# Mutating a nanobody against a Geobacteraceae redox-active disulfide protein

The starting design was a 120-residue nanobody (VHH) modelled against a redox-active disulfide protein from Geobacteraceae, or possibly one domain of it. All structures and binding outcomes here were computed rather than measured.

Target sequence: MKIEVLGTGCVDCITLYENTKKALAESGKQGEVLKVVEISSMLKYGITSLPALVIDGQLTCSGKLLSVAEIKGMI

Starting nanobody: QVQLQESGGGLVQAGGSLRLSCAASGSDFIIDAFGWYRQAPGKEREQVAGIYSGGRLDYADSVKGRFTISRDNDTVYLQMNSLKPEDTAVYYCAAIARLRYRRGREDLYWGQGTQVTVSS

Backbone model:
């Protein structure tokens, strides 16, 4: 699975990226977590607020922070 | 709130140059990234260039070597050289910004756009 964490470096952006890495590791599933900073990616997914989480090309969250447990429930 | 205002568009002959500017204004904000986008008639809005924290630059392949993005504080510029008719579009400034009292989140802001027309 491919997970994109959209954010440029805001506090919640950094925290979401770390929470997502931990959720994937704890799930035991194979995949990768990418940190995405480009404005073009926001346009691609129709996002106006960061951080955002995209799982296998599907926007699942924008403009808020998810816990490790919440992310595990989505993957 | 952050407002973005573009300037510098206009009509130019092929081979000519234009310099676009975009100034961010508002209270108590930090710009984490700027970008230039364009939309030609009948086409989707596409990235032209981006400038990110840490100084990283990004360019569309179609403009590499001809366009240069730069930033001075809360103003971003696009120097456009060797212009071609296919560069004709509305050019939009974009910014990712934080407000001081937000819980560490960022928002995407857009300018109103400036027309660039390159005649053959």
């Amino acid at each position: 699975m491919k997970i994109e964490v959209l954010g440029t470096g805001c506090v919640d952006c950094i925290t979401l990226y770390e929470n997502t890495k931990k959720a994937l590791a704890e799930s035991g599933k194979q995949g990768e977590v990418l940190k995405v900073v480009e404005i073009s990616s926001m346009l691609k997914y129709g996002i106006t607020s960061l951080p955002a989480l995209v799982i296998d090309g599907q926007l699942t969250c924008s403009g808020k922070l998810l816990s490790v447990a919440e992310i595990k429930g989505m993957i | 709130q952050v407002q973005l205002q573009e300037s510098g568009g206009g009509l130019v002959q092929a081979g000519g140059s234009l310099r676009l500017s975009c100034a961010a204004s508002g209270s108590d904000f930090i710009i984490d990234a700027f970008g230039w986008y364009r939309q030609a008639p009948g086409k989707e809005r596409e990235q032209v260039a981006g400038i990110y924290s840490g100084g990283r630059l990004d360019y569309a392949d179609s403009v590499k070597g001809r366009f240069t993005i730069s930033r001075d504080n809360d103003t971003v510029y696009l120097q456009m050289n060797s212009l071609k008719p296919e560069d004709t579009a509305v050019y939009y400034c974009a910014a990712i910004a934080r407000l001081r009292y937000r819980r560490g989140r960022e928002d995407l802001y857009w300018g109103q756009g400036t027309q660039v027309t390159v005649s053959s």

Residues are numbered sequentially along each chain, without an antibody numbering scheme. The nanobody sat with its framework residues Y37, R45 and Q47 against the target helix carrying I39, S40 and L43. In CDR2, Y52 hydrogen-bonded to the backbone of target I39, and R56 formed a salt bridge with target E38.

CDR3 supplied the rest, including A94 and I96 against target I39 and a stretch from R105 to L108 that followed the target's loops. There, binder E106 and L108 made backbone-to-backbone hydrogen bonds with target L50 and T48, respectively. Each trial mutated the best nanobody so far, called the reference.

Trial 1. The bottom line on Y52W+D58T+R105Y was poorer predicted binding. Binder Y52 had rested against target E38 and bonded to target I39, D58 had only grazed target E38, and R105 had hydrogen-bonded to the backbone of target G63. The variant could not be placed reliably on the target, so there were no new contacts to explain the loss.

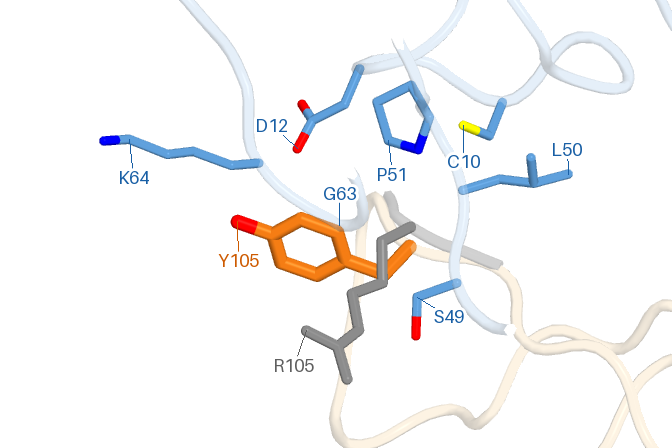
R105Y is shown near target D12, G63 and K64, with the old side chain in gray, the new one in orange and target residues in blue. The close-ups each come from a single predicted structure, whose polar contacts are dashed; a bond that most other predictions lack is treated as absent in the text.

Trial 2. Variant D58L+L108H was classed as strongly affinity-lowering in the prediction. Binder D58 had been marginal to the interface, whereas L108 had packed against target M42 and T48. A polar histidine may have suited that partly greasy surface poorly, but no dependable pose emerged to check the idea.

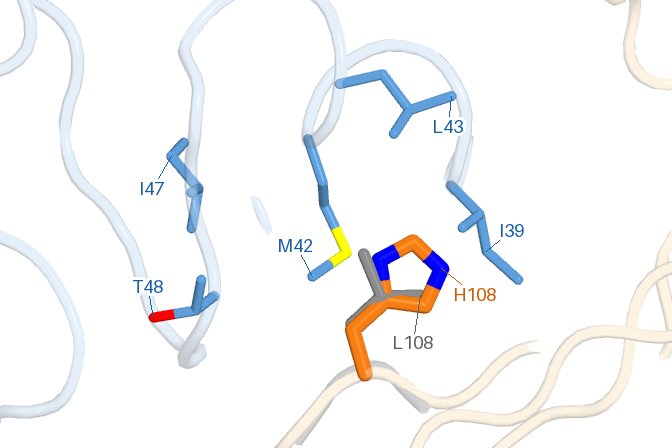
L108H is shown with target I39, M42, L43 and T48.

Trial 3. With S53P+G104A+D107N, the nanobody was expected to bind more avidly. Binder G104 had only brushed the target, but A104 made a backbone-to-backbone hydrogen bond with target D12. Neighbouring R105 gained a salt bridge to that aspartate and packing against target K64. Binder P53 now touched target T8 lightly, and N107 kept the hydrogen bond to target S49. Alanine and proline restrict backbone motion and may have steadied the loops, though no mutation could be credited alone. All three were carried forward.

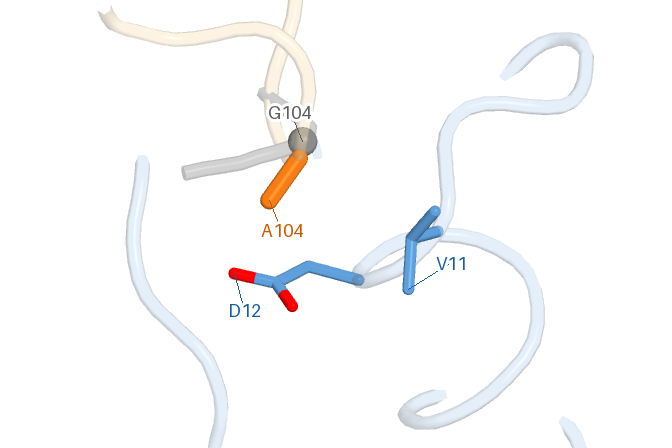
G104A is shown beside target V11 and D12.

Trial 4. Set against the reference, G55N+I96V showed superior predicted binding. Binder position 55 made no lasting contact before or after. The smaller V96 kept target I39 and M42 but let go of T8 and L50, while binder Y52 gained packing on target I39 and binder E106 on target T8. Trimming the side chain may have let these other residues settle closer. This variant became the reference.

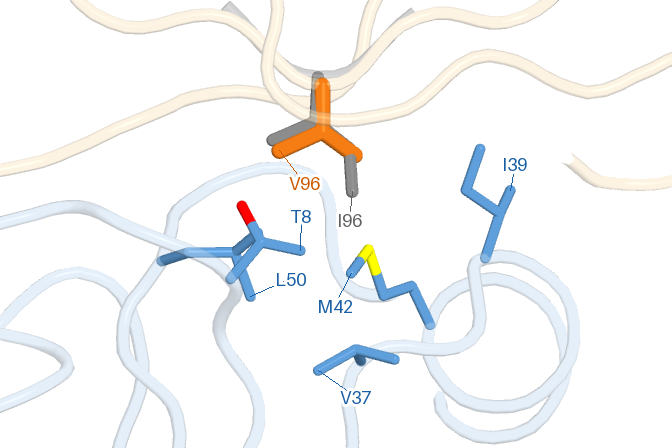
I96V is shown among target T8, I39, M42 and L50.

Trial 5. Under Y52L+N107T, the modelled interface became neither stronger nor weaker. Binder L52 kept contact with target E38 but lost the tyrosine's hold on target V37 and I39. Binder T107 gave up the hydrogen bond to target S49 and merely grazed T48, while binder P53 packed onto target T8. The lost hydrogen bonds therefore seemed dispensable in this combination. The reference stayed unchanged.

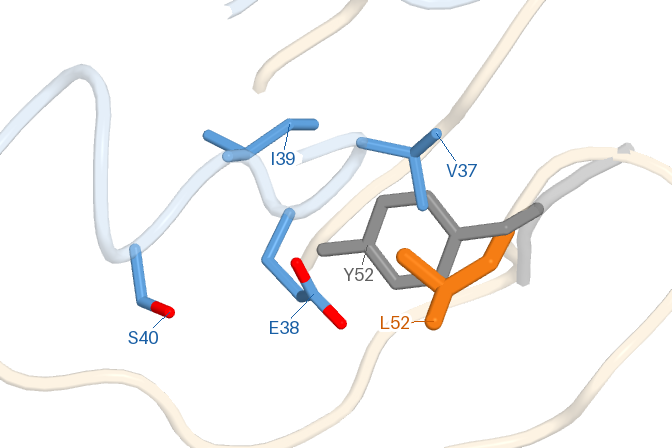
Y52L is shown with target V37, E38, I39 and S40.

Trial 6. For R56N+R103W, the verdict was poorer computed binding. Binder R56 lost its salt bridge to target E38 on becoming a short, neutral asparagine. Binder R103 had lightly touched target C10 and V11, and tryptophan found no stable contact there. Losing the charge pair was a plausible cause, although the two mutations were not separated.

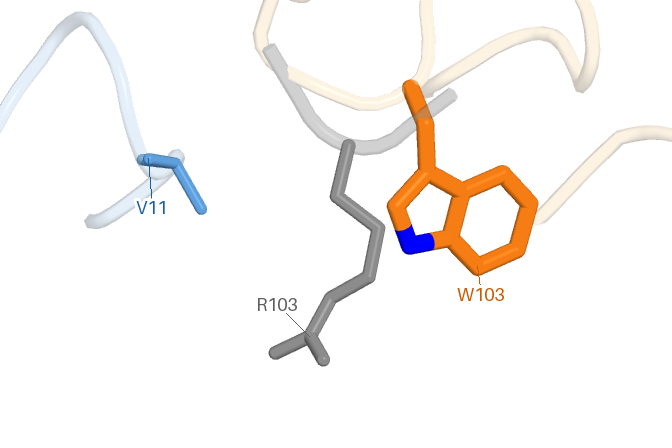
R103W is shown near target V11.

Trial 7. Variant D32H+A94L+R103E was predicted to lower affinity sharply. Binder H32 lost the aspartate's hydrogen bond to target T8, E103 made no steady contact, and the bulkier L94 still packed on target I39. Elsewhere, the salt bridge from binder R56 to target E38 broke, and binder D58 lay close to that same negative charge. Crowding at position 94 or the lost bond at position 32 may have shifted the fit.

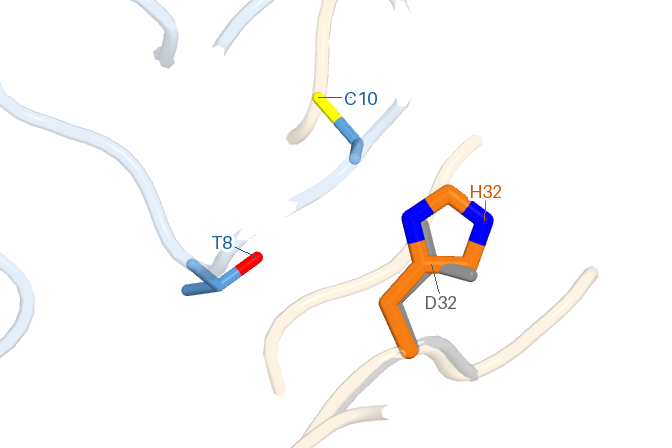
D32H is shown near target T8 and C10, with the old binder laid onto the new pose.

Trial 8. Compared with the reference, P53S+A104S was far inferior in modelled binding. Returning binder position 53 to serine removed a light touch on target T8. Binder S104 kept the backbone hydrogen bond with target D12 but lost the alanine's packing against it. These small contact changes did not explain so large a drop.

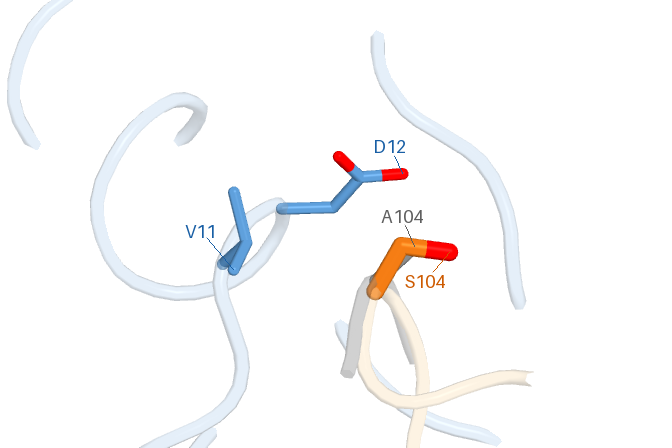
A104S is shown beside target V11 and D12.

Trial 9. Under Y52R+L108F, the interface was predicted to become much weaker. Binder Y52 had covered target V37, E38 and I39, while binder L108 had fitted against target I39, M42 and T48. The variant yielded no trustworthy pose. Phenylalanine, like histidine earlier, may have been the wrong shape for the leucine's site, though Y52R could also have contributed.

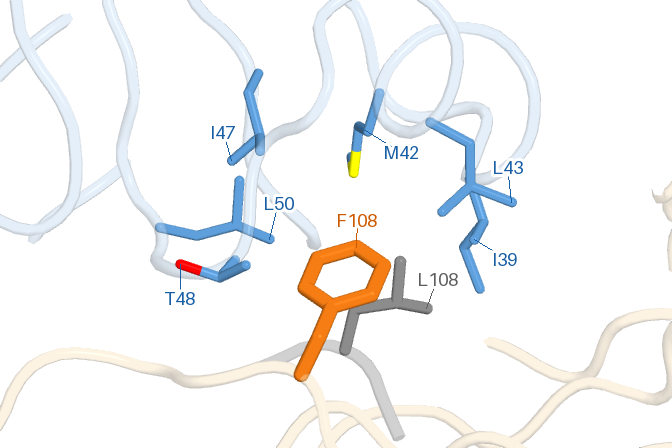
L108F is shown among target I39, M42, T48 and L50.

Trial 10. The upshot of R103G+A104S was much poorer predicted binding. Binder G103 lost the arginine's faint contacts, and S104 packed on target D12 without the backbone hydrogen bond. Binder E106 also lost target C13, and binder L108 lost target I39. A104S had now appeared in two large losses, which cast suspicion on serine there without isolating it.

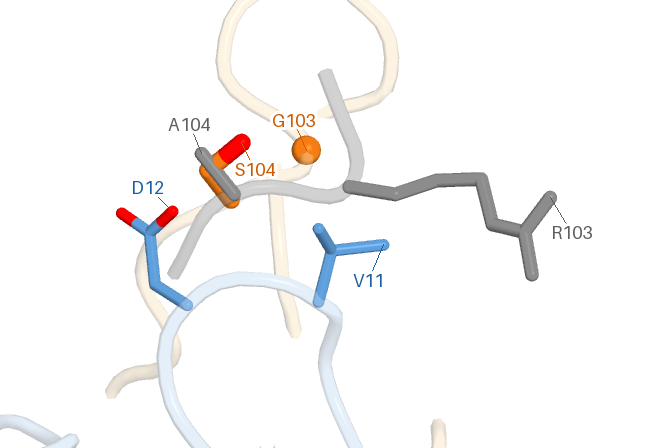
A104S and R103G are shown with target V11 and D12.

Trial 11. Variant R105I+E106I was computed to be strongly affinity-lowering. Binder I105 lost the arginine's contacts with target D12 and G63. Binder I106 kept its backbone pairing with target L50 but lost the glutamate's hydrogen bonds to target T8, and the bond from binder A104 to target D12 also went. This patch appeared to need polar groups that isoleucine's side chain could not supply.

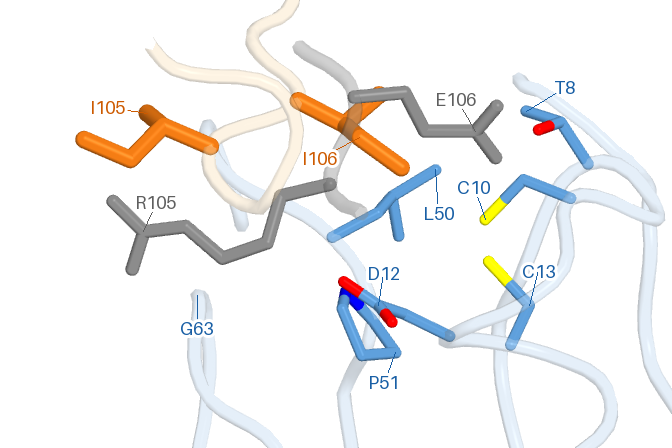
E106I and R105I are shown with target T8, C10, D12, L50 and G63.

Trial 12. With V96T+L108T, the nanobody was expected to bind far less avidly. Both threonines kept contact with target I39 and M42 and added hydrogen bonds, T96 to target T8 and T108 to the backbone of target I47. However, binder Y52 lost target I39, and binder Y37 lost target L43. The new bonds may not have repaid the cost of burying hydroxyl groups against a hydrophobic patch.

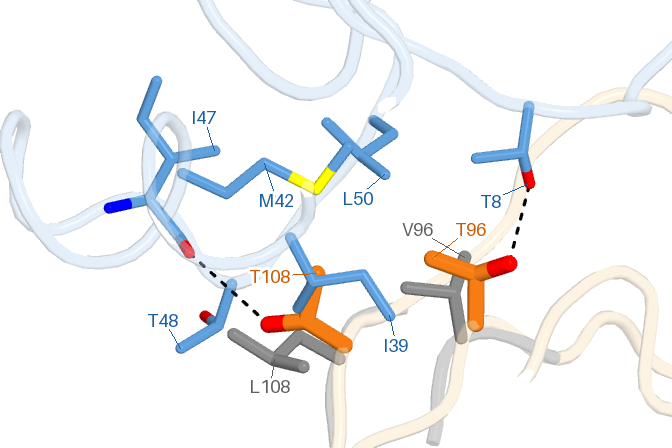
L108T and V96T are shown among target T8, I39, M42, I47 and T48.

Trial 13. Next to the reference, D58E+N107D had inferior predicted binding. Binder D58 had made no steady contact, but the longer glutamate brought its negative charge close to target E38. Binder position 107 hydrogen-bonded to target S49 either way. Repulsion was the more visible explanation, though restoring a charge at 107 may also have mattered.

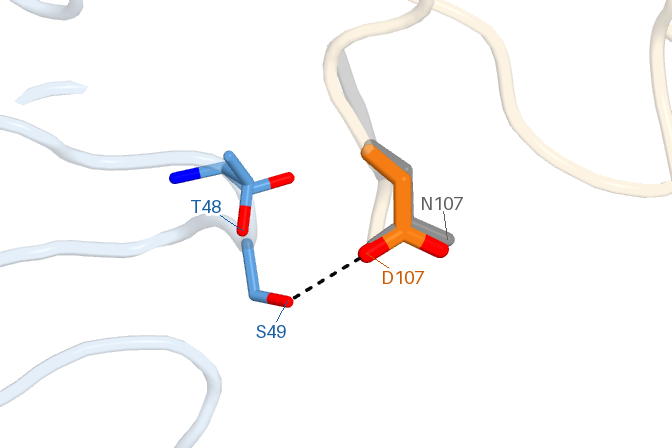
N107D is shown beside target T48 and S49.

Trial 14. Under D32G+G35P+R56K, the computed interface became much weaker. Binder G32 lost the hydrogen bond to target T8, and K56, though still positive, did not keep the salt bridge to target E38. Binder P35 packed on target I39, which glycine had only grazed, while binder Y52 and A94 lost their hold on it. Lysine may have lacked arginine's reach, and proline may have disturbed the surrounding fit.

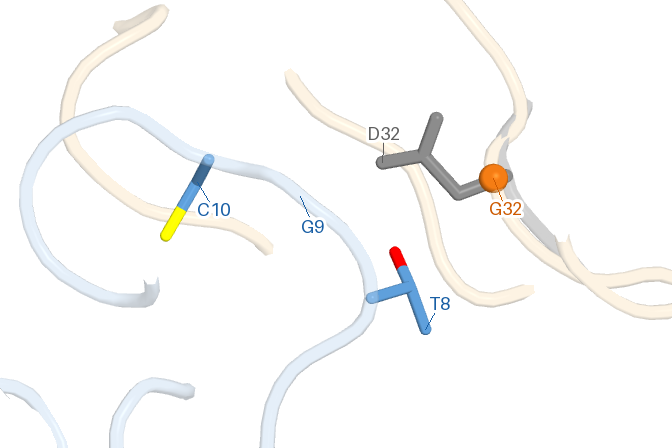
D32G is shown near target T8, G9 and C10.

Trial 15. The bottom line on D58T+R98S was improved predicted binding. Neither new residue contacted the target steadily, and binder R98's packing on target C10 was lost, so direct contacts did not explain the gain. One possibility was relief of repulsion, since an acid at binder position 58 had approached target E38 in several variants. The result also suggested that D58T was not the main problem in trial 1. Both mutations joined the reference.

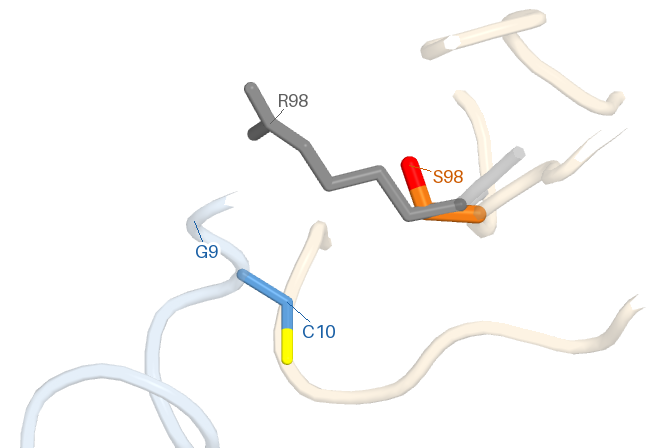
R98S is shown near target G9 and C10.

Trial 16. Variant E106D+L108F was predicted to cut affinity steeply. Binder E106 had hydrogen-bonded to target T8 and packed among target C10, C13 and L50, while binder L108 had met target I39, M42 and T48. No reliable placement was found for the variant. Aspartate may have been too short despite keeping the charge, but L108F had already featured in another large loss.

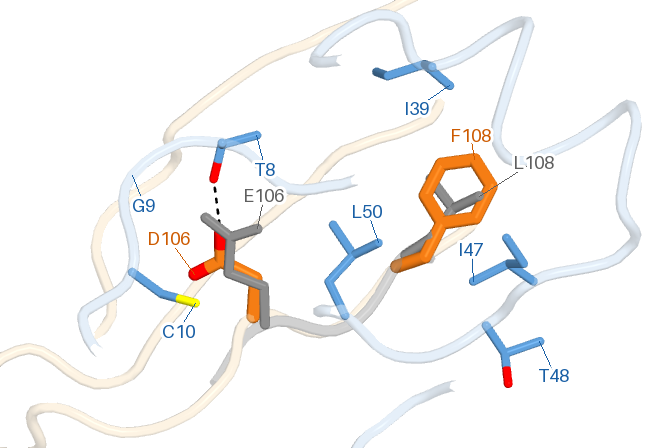
E106D and L108F are shown with target T8, C10, I39, T48 and L50.

Trial 17. With D32I+R56L, the nanobody bound far less avidly in the prediction. Binder D32 only skimmed target T8 in this reference, as did its replacement. Binder L56 lost the salt bridge to target E38, and binder R105 slipped off target K64. Every replacement of R56 had now removed that bridge and fared worse, which suggested that it mattered, although other mutations were always present.

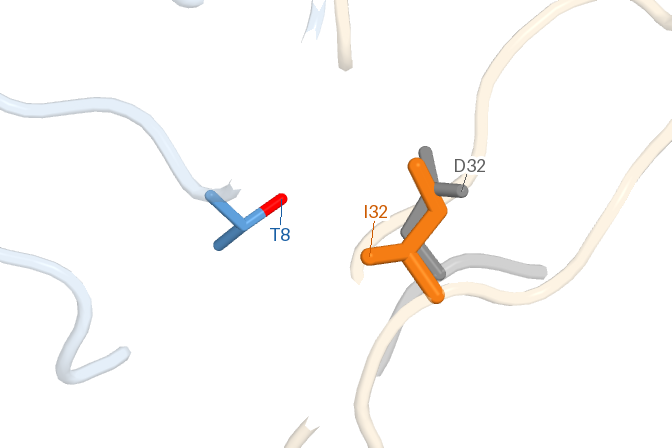
D32I is shown beside target T8.

Trial 18. Set against the reference, A33M+R105K was far inferior in computed binding. Binder M33 packed on target T8 and I39, which alanine had scarcely reached, while binder Y52 lost its grip on target I39. Binder K105 still touched target G63 but lost the hydrogen bond to it, along with the salt bridge to target D12 and the packing on K64. Arginine's broad, branched tip may have spanned these partners in a way lysine could not, and the methionine may have added crowding.

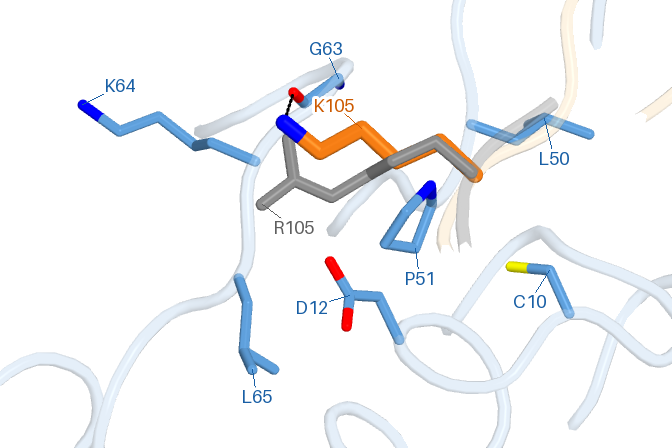
R105K is shown with target D12, G63, K64 and L65.

The best design overall came from trial 15 and carried S53P+G55N+D58T+I96V+R98S+G104A+D107N. It was predicted to bind far better than the start, with a confidently modelled interface.

Final nanobody: QVQLQESGGGLVQAGGSLRLSCAASGSDFIIDAFGWYRQAPGKEREQVAGIYPGNRLTYADSVKGRFTISRDNDTVYLQMNSLKPEDTAVYYCAAVASLRYRRARENLYWGQGTQVTVSS

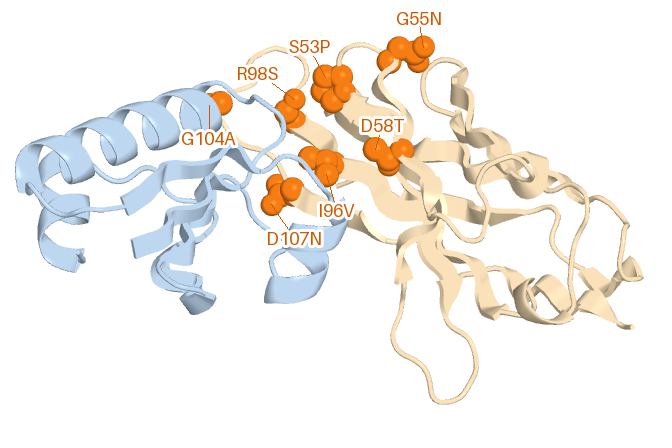
The whole final complex is shown with the target in pale blue, the binder in pale orange and the side chains that differ from the start as orange spheres.

Against the target's I39, M42 and L43, the predictions favored closely fitted hydrophobic side chains. Binder A94, V96 and L108 filled that role, flanked by the aromatic Y37, Y52 and W110. Around this patch they favored long charged residues: binder R56 for target E38, binder R105 for target D12 and the G63 backbone, and binder E106 for target T8. The CDR3 backbone also bonded to target V11, D12, T48 and L50, and the preferred binder loops had proline at 53, alanine at 104 and neutral residues at 58 and 107.

The predictions argued against rings or polar side chains at binder position 108, extra bulk at 33 or 94, serine at 104 and an acid near target E38. They also disfavored replacing binder R56, R105 or E106, even with a residue of the same charge. Because every trial combined mutations, these preferences remained inferences about individual positions.